# Mutating a minibinder against a SEFIR domain-containing protein

The target is a SEFIR domain-containing protein from Hexacorallia.

Target sequence: MADKTTLLLFTKDQEENAEKLRTVLESEGEVFVLDLADIAIRGLSLKDEIRTGCDCTVLICSSEATRLINEEESYVFVTKGGQEVNFDGKVISNVLKEDDGKLRRKIIPVSFVELPSVLHGAGTRRKDRQSAISFEINQGEVTEVMLEGDILQSLIDAIKTVYK

Starting binder: MKKIRIVILPEWVLEALANGDMTEETEELIDAMFKIALVMGDPGLFASMSREEAEEYVREWREENQ

Here is the predicted structure of the unmutated complex.
Amino acid sequence: MADKTTLLLFTKDQEENAEKLRTVLESEGEVFVLDLADIAIRGLSLKDEIRTGCDCTVLICSSEATRLINEEESYVFVTKGGQEVNFDGKVISNVLKEDDGKLRRKIIPVSFVELPSVLHGAGTRRKDRQSAISFEINQGEVTEVMLEGDILQSLIDAIKTVYK
Amino acid sequence: MKKIRIVILPEWVLEALANGDMTEETEELIDAMFKIALVMGDPGLFASMSREEAEEYVREWREENQ
Repeated sequence: MADKTTLLLFTKDQEENAEKLRTVLESEGEVFVLDLADIAIRGLSLKDEIRTGCDCTVLICSSEATRLINEEESYVFVTKGGQEVNFDGKVISNVLKEDDGKLRRKIIPVSFVELPSVLHGAGTRRKDRQSAISFEINQGEVTEVMLEGDILQSLIDAIKTVYK
Repeated sequence: MKKIRIVILPEWVLEALANGDMTEETEELIDAMFKIALVMGDPGLFASMSREEAEEYVREWREENQ
């Protein structure tokens, strides 16, 4: 009960990435995470959880999430656990505008990249070529999320800063 | 052992979403920021930058990496 909570928002296409991120945040960052399934199961209000119920929100800004928020559209999907949830772009859009945008200070937008598309587009510089080679060597490692402290520590630190 | 490939975006991205201002120019800037942050190995590179600072950083990065 003394621990602060972070709401993690994502669309179905990002579910595997979100699951990996949640595992790392909980195990390495001492961050307690709720998601849309938790909101649905507990009968909570998404608006209220973003505003006050959770201390921080991490929004995975995939193309689909971005479109839903920009167009103020709802998207209902079923999680891997069988829970029906609603990514409510209108509610999220309204919260982002609320109180002259002050609630945005509690929201950390993040994005995952599918590594092949980043490397495919980068192509002409020595540094980009070395990154592409490094990705090919480690391709077998992409299937599981393991934190390197420096990379995820930046996100953990940002969440902890919001908690203050 | 696998690495998470994540980039933290600055607050003005939320403002663009809120205002319906995800123009092609804005999306292109975000895409460039994302790719640069990954190449530099710094997921938080742009997190505290204003839009103007991010635009200048991207412009300078492109000039140095042509």

All structures and outcomes here are computed predictions, not experimental measurements.

## Round 1: Val39Ser

Q: Does the binder mutation Val39Ser compromise recognition of the target?

A: No, predicted recognition is essentially unaffected. Val39, in the binder's second helix, only grazes target Arg125 and Asp128, so there is probably little to lose when serine makes no lasting contact. The starting binder remains the working design.

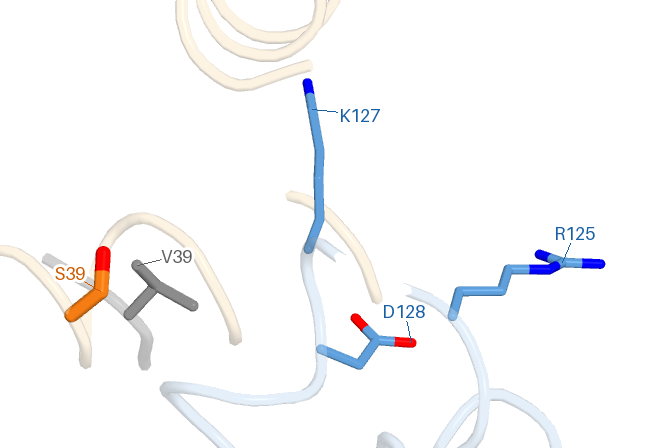
Val39Ser near target Arg125 and Asp128, with the old side chain gray, the new one orange and target residues blue. Only one of the repeated predictions is pictured each time, with dashes for its possible hydrogen bonds; the text goes by what most predictions agree on, which may be fewer bonds.

## Round 2: Ile4Gln

Q: Is Ile4Gln harmful or helpful to the complex with the target?

A: Neither; the prediction is roughly neutral. On the binder's strand, Ile4 rests against target Val24, Phe112, Val145 and Leu147, whereas polar glutamine only skims the surface. The contacts don't explain why losing this packing costs so little. Ile4 stays.

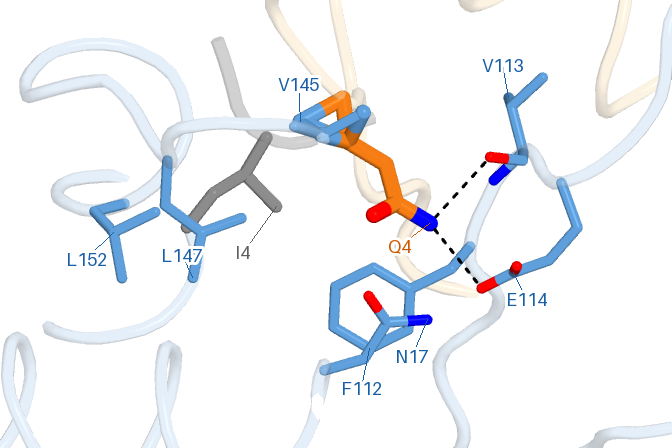
Ile4Gln with target Phe112, Val145 and Leu147.

## Round 3: Leu9Glu

Q: Following Leu9Glu, how does the binder compare with the working design?

A: It is predicted to bind far worse. The strand's Leu9 packs against target Cys61, Pro109 and Val110 and forms a backbone hydrogen bond with Pro109. Glutamate yields no reliable bound structure, probably because burying a charge on this nonpolar patch is costly. Leu9 stays.

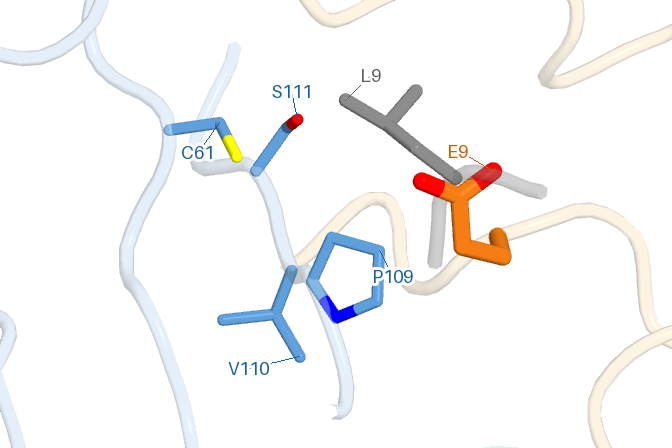
Leu9Glu beside target Cys61, Pro109 and Val110.

## Round 4: Leu17Met and Phe34Ile

Q: Do Leu17Met and Phe34Ile compromise recognition of the target?

A: No, predicted recognition improves greatly, and both enter the working design. In the binder's first helix, Leu17 touches target Thr66, while the longer, flexible methionine also reaches Cys61 and Ile69. In the second helix, Phe34 covers target Ser111, Phe112 and Val113, while isoleucine keeps only Val113. Binder Ala18 also gains contact with target Lys97. Methionine may fill its site better, but neither mutation is tested alone.

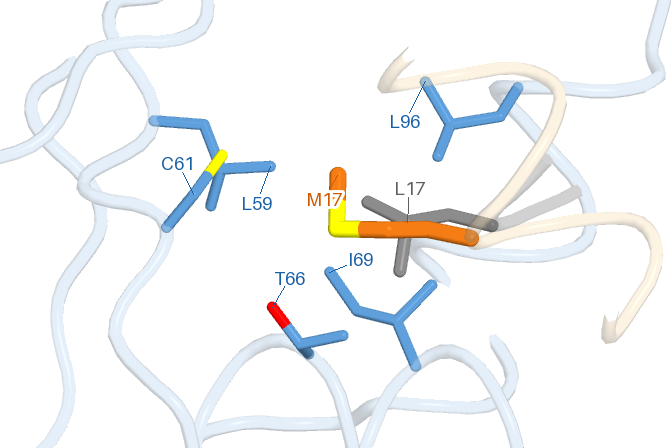
Leu17Met with target Cys61, Thr66 and Ile69.

## Round 5: Glu11Gln and Ala18Leu

Q: Are Glu11Gln and Ala18Leu harmful or helpful to the complex?

A: Harmful, by prediction, so neither first-helix mutation is kept. Neutral glutamine trades Glu11's salt bridge with target Arg104 for a hydrogen bond to the target's Ile107 backbone. Leu18 adds target Ser93 to alanine's contacts with Leu96 and Lys97, but the binder shifts and its Leu14 loses target Leu96. Lost charge, added bulk or both could be responsible.

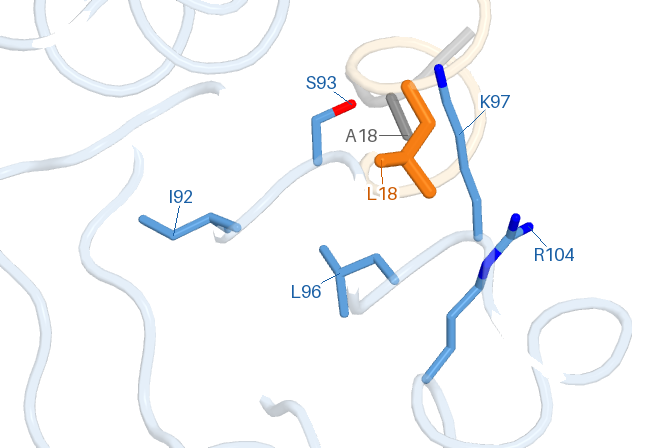
Ala18Leu beside target Ser93, Leu96 and Lys97.

## Round 6: Leu14Phe

Q: Following Leu14Phe, how does binding compare with the working design?

A: It is predicted to be far worse. Leu14, in the binder's first helix, nestles among target Leu96, Arg104, Ile107 and Pro109. With phenylalanine, the binder cannot be placed with confidence. Both residues are hydrophobic, which suggests that size or shape is the problem. Leu14 stays.

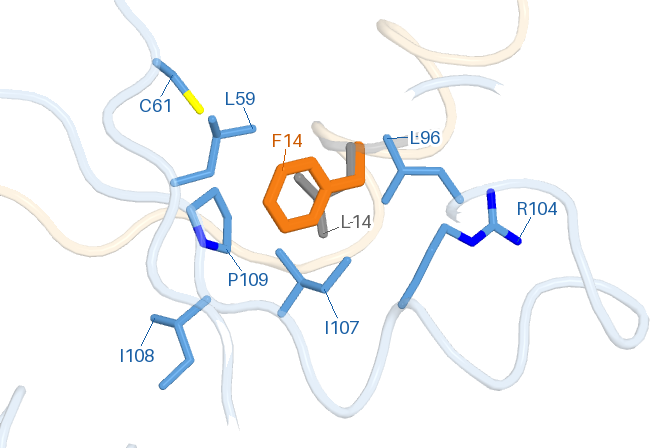
Leu14Phe among target Leu96, Arg104, Ile107 and Pro109.

## Round 7: Leu14Trp and Val39Asn

Q: Do Leu14Trp and Val39Asn compromise recognition of the target?

A: Yes, predicted recognition is severely compromised, and both are dropped. No dependable complex emerges. Binder Val39 only brushes target Phe135 beforehand, so the likelier cause is tryptophan crowding leucine's pocket by target Leu96 and Pro109, although the pairing leaves that unproven.

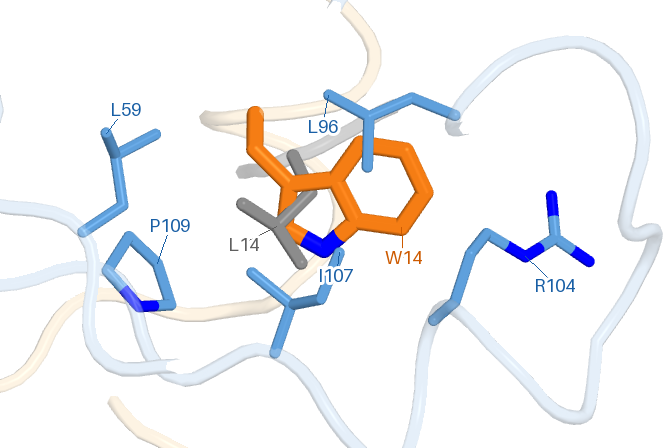
Leu14Trp among target Leu96, Ile107 and Pro109.

## Round 8: Arg5Gln

Q: Is Arg5Gln harmful or helpful to the complex?

A: Helpful, in the prediction, and it joins the working design. This strand position keeps its backbone hydrogen bond with target Val113, and as the binder shifts, glutamine gains packing against target Leu115 and Met146. A shorter, uncharged side chain may settle more easily beside these nonpolar neighbors.

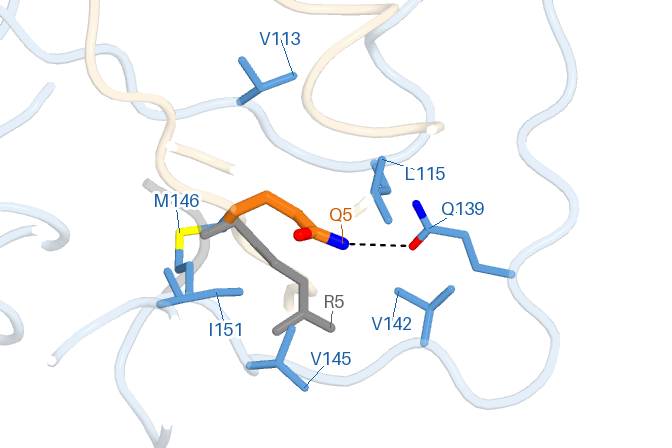
Arg5Gln with target Val113, Leu115 and Met146.

## Round 9: Leu9Tyr and Met17Leu

Q: Following Leu9Tyr and Met17Leu, how does the binder compare with the working design?

A: It is expected to bind worse and is set aside. Tyr9 keeps leucine's contacts with target Pro109, adds packing against Cys61 and Ser111, and hydrogen-bonds to Ser111. Binder Leu17 retains target Thr66 but loses Cys61 and Ile69, and the binder shifts. Losing methionine's reach plausibly hurts, though tyrosine's bulk could too.

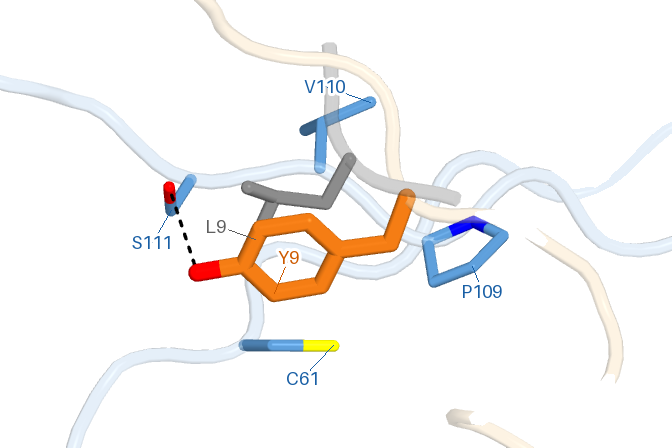
Leu9Tyr beside target Cys61, Pro109 and Ser111.

## Round 10: Ile6Lys

Q: Does Ile6Lys compromise recognition of the target?

A: Yes, predicted recognition suffers badly. Ile6 extends from the binder's strand onto target Val110 and Phe112, and lysine leaves no convincing bound arrangement. That greasy surface presumably cannot compensate a charged group for leaving water. Ile6 stays.

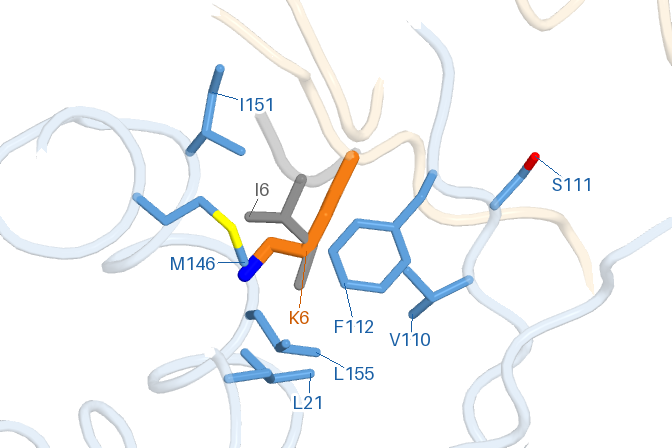
Ile6Lys near target Leu21, Val110 and Phe112.

## Round 11: Leu14Phe

Q: With Gln5 now in the binder, is Leu14Phe harmful or helpful to the complex?

A: Very harmful, according to the prediction. Leucine's fit against target Leu96, Arg104, Ile107 and Pro109 again gives way to an uncertain placement, reinforcing the inference that this pocket accommodates aromatic rings poorly. Leu14 stays.

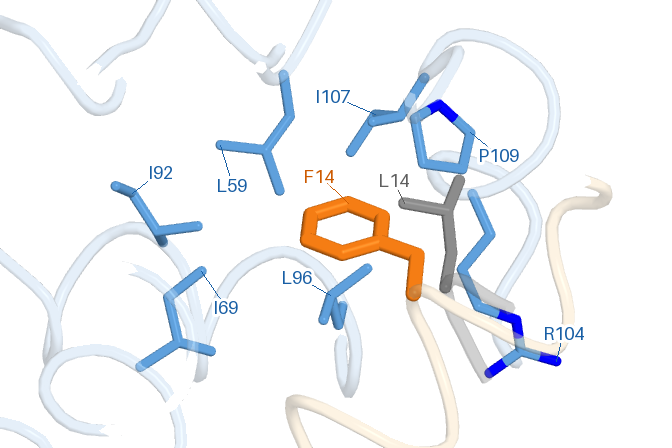
Leu14Phe with target Leu59, Leu96 and Pro109.

## Round 12: Ile6Val and Glu11Lys

Q: Following Ile6Val and Glu11Lys, how does binding compare with the working design?

A: Modelled binding is worse, so neither is kept. Valine, though smaller, preserves isoleucine's contacts with target Val110 and Phe112. Lysine replaces the salt bridge to target Arg104 with hydrogen bonds to the backbone of Arg104, Arg105 and Ile107, and the binder shifts. Positive charge beside arginines may be unfavorable, but valine's thinner packing could contribute.

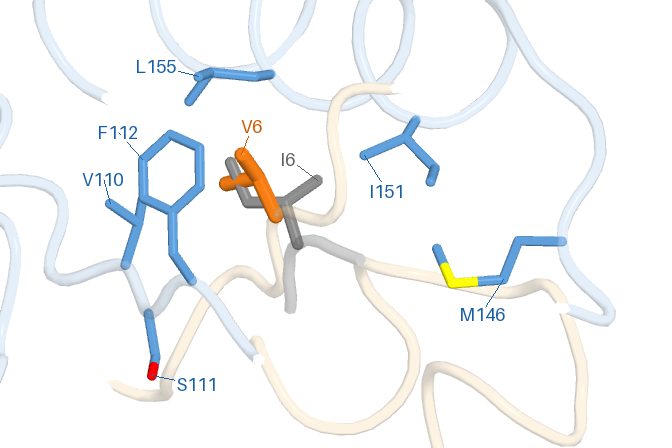
Ile6Val beside target Val110 and Phe112.

## Round 13: Gln5Ile and Leu9Glu

Q: Do Gln5Ile and Leu9Glu compromise recognition of the target?

A: Yes, predicted recognition falls sharply, and both are discarded. The binder shifts, though both positions keep their backbone hydrogen bonds. Ile5 retains target Leu115 and swaps Met146 for Ile151, while binder Glu9 still touches target Pro109 and adds a hydrogen bond to Ser111. These contacts hardly explain the drop, but round 3 points to glutamate's charge.

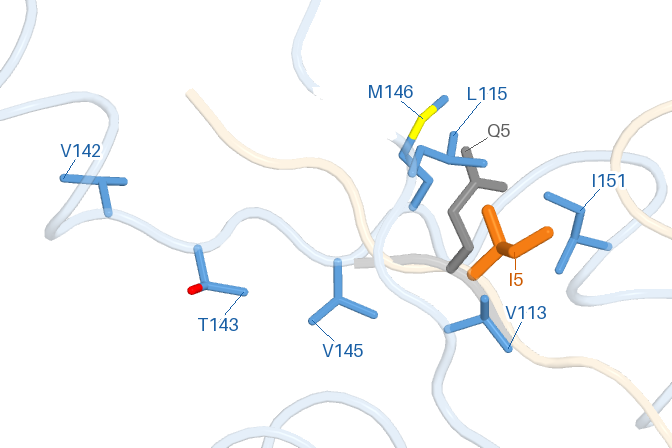
Gln5Ile with target Val113, Leu115 and Ile151.

## Round 14: Arg62Lys

Q: Is Arg62Lys harmful or helpful to the complex?

A: Neither; it is computed to be roughly neutral. This position in the binder's third helix has no persistent target contact with either residue, and the swap preserves the positive charge. The working design is unchanged.

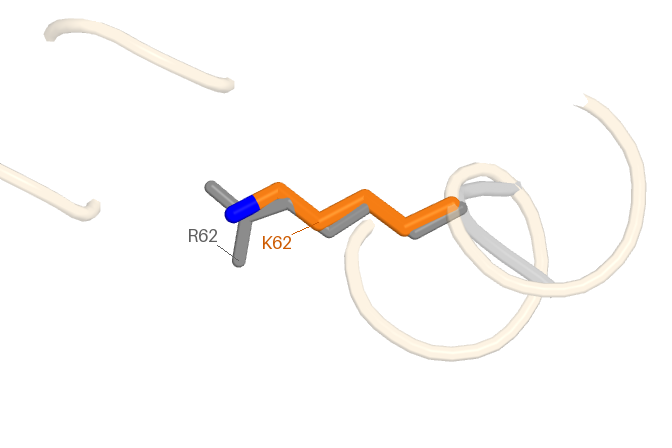
Arg62Lys, with the old binder overlaid on the new pose and no target residue close enough to draw.

## Round 15: Leu38Ala and Val39Asp

Q: Following Leu38Ala and Val39Asp, how does the binder compare with the working design?

A: It is predicted to bind better, and both second-helix mutations are adopted. Ala38 keeps leucine's contact with target Val113 but releases Val118, while neither valine nor aspartate at position 39 holds onto the target. The binder shifts: its Met1 meets target Met146, and the backbones of its Ala18 and Asp21 hydrogen-bond to target Ser93 and Asn70, respectively. The gain may come from this reseating, with neither mutation individually credited.

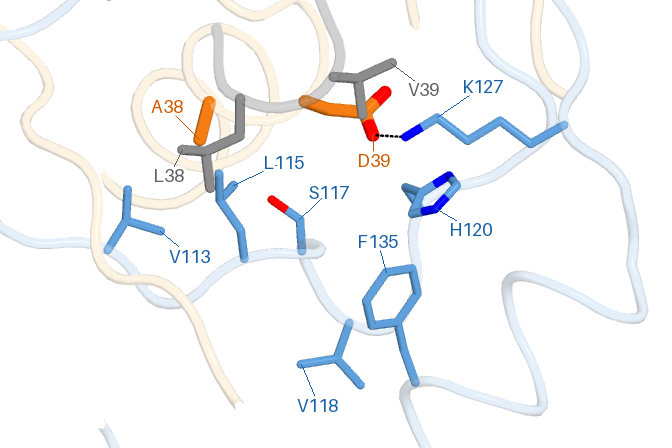
Leu38Ala and Val39Asp near target Val113, Val118 and Lys127.

## Round 16: Trp61Thr

Q: Does Trp61Thr compromise recognition of the target?

A: No, predicted recognition is about the same. In the working design, Trp61 on the third helix makes no sustained target contact, and neither does threonine, so the large ring appears dispensable for the interface. The mutation is not carried forward.

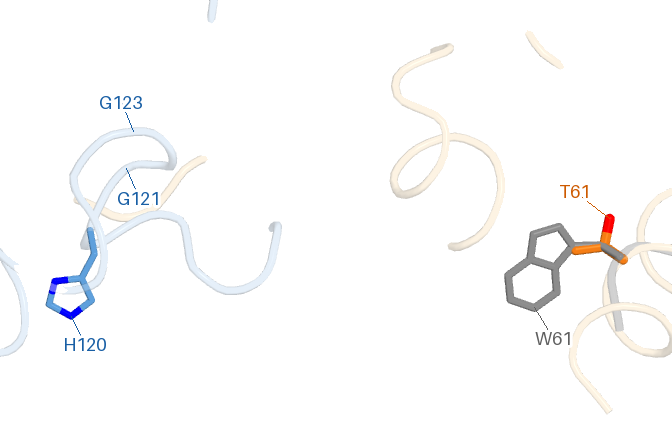
Trp61Thr with target His120, Gly121 and Gly123.

## The final design

The best design comes from round 15 and carries Arg5Gln, Leu17Met, Phe34Ile, Leu38Ala and Val39Asp. It ranks far above the start, and its interface is confidently predicted.

Final sequence: MKKIQIVILPEWVLEAMANGDMTEETEELIDAMIKIAADMGDPGLFASMSREEAEEYVREWREENQ

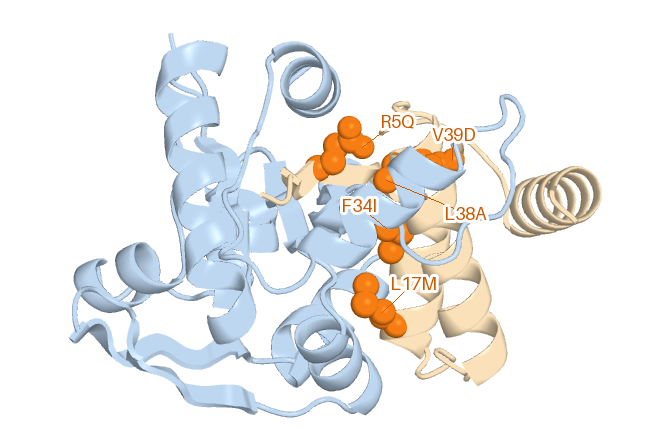
The final complex, with the target pale blue, the binder pale orange and side chains that differ from the start as orange spheres.

## What this target wants from a binder

The predictions favor a binder strand whose positions 3, 5, 7 and 9 pair, backbone to backbone, with target Leu115, Val113, Ser111 and Pro109. They favor hydrophobic isoleucine at binder position 6 and leucine at 9, and glutamine over arginine at 5.

In the binder's first helix, they favor leucine at 14, between target Leu96, Arg104, Ile107 and Pro109. Paired mutations give less direct support to flexible Met17, small Ala18 and acidic Glu11, the last facing target Arg104. The same caution applies to the second helix's smaller Ile34 and Ala38, both against target Val113, and to binder Asp39.

The clearest things to avoid are aromatic bulk at binder position 14, lysine at 6 and glutamate at 9, all of which face largely nonpolar target surface. Binder positions 4, 39, 61 and 62 look more forgiving, each accepting a single mutation with little predicted effect.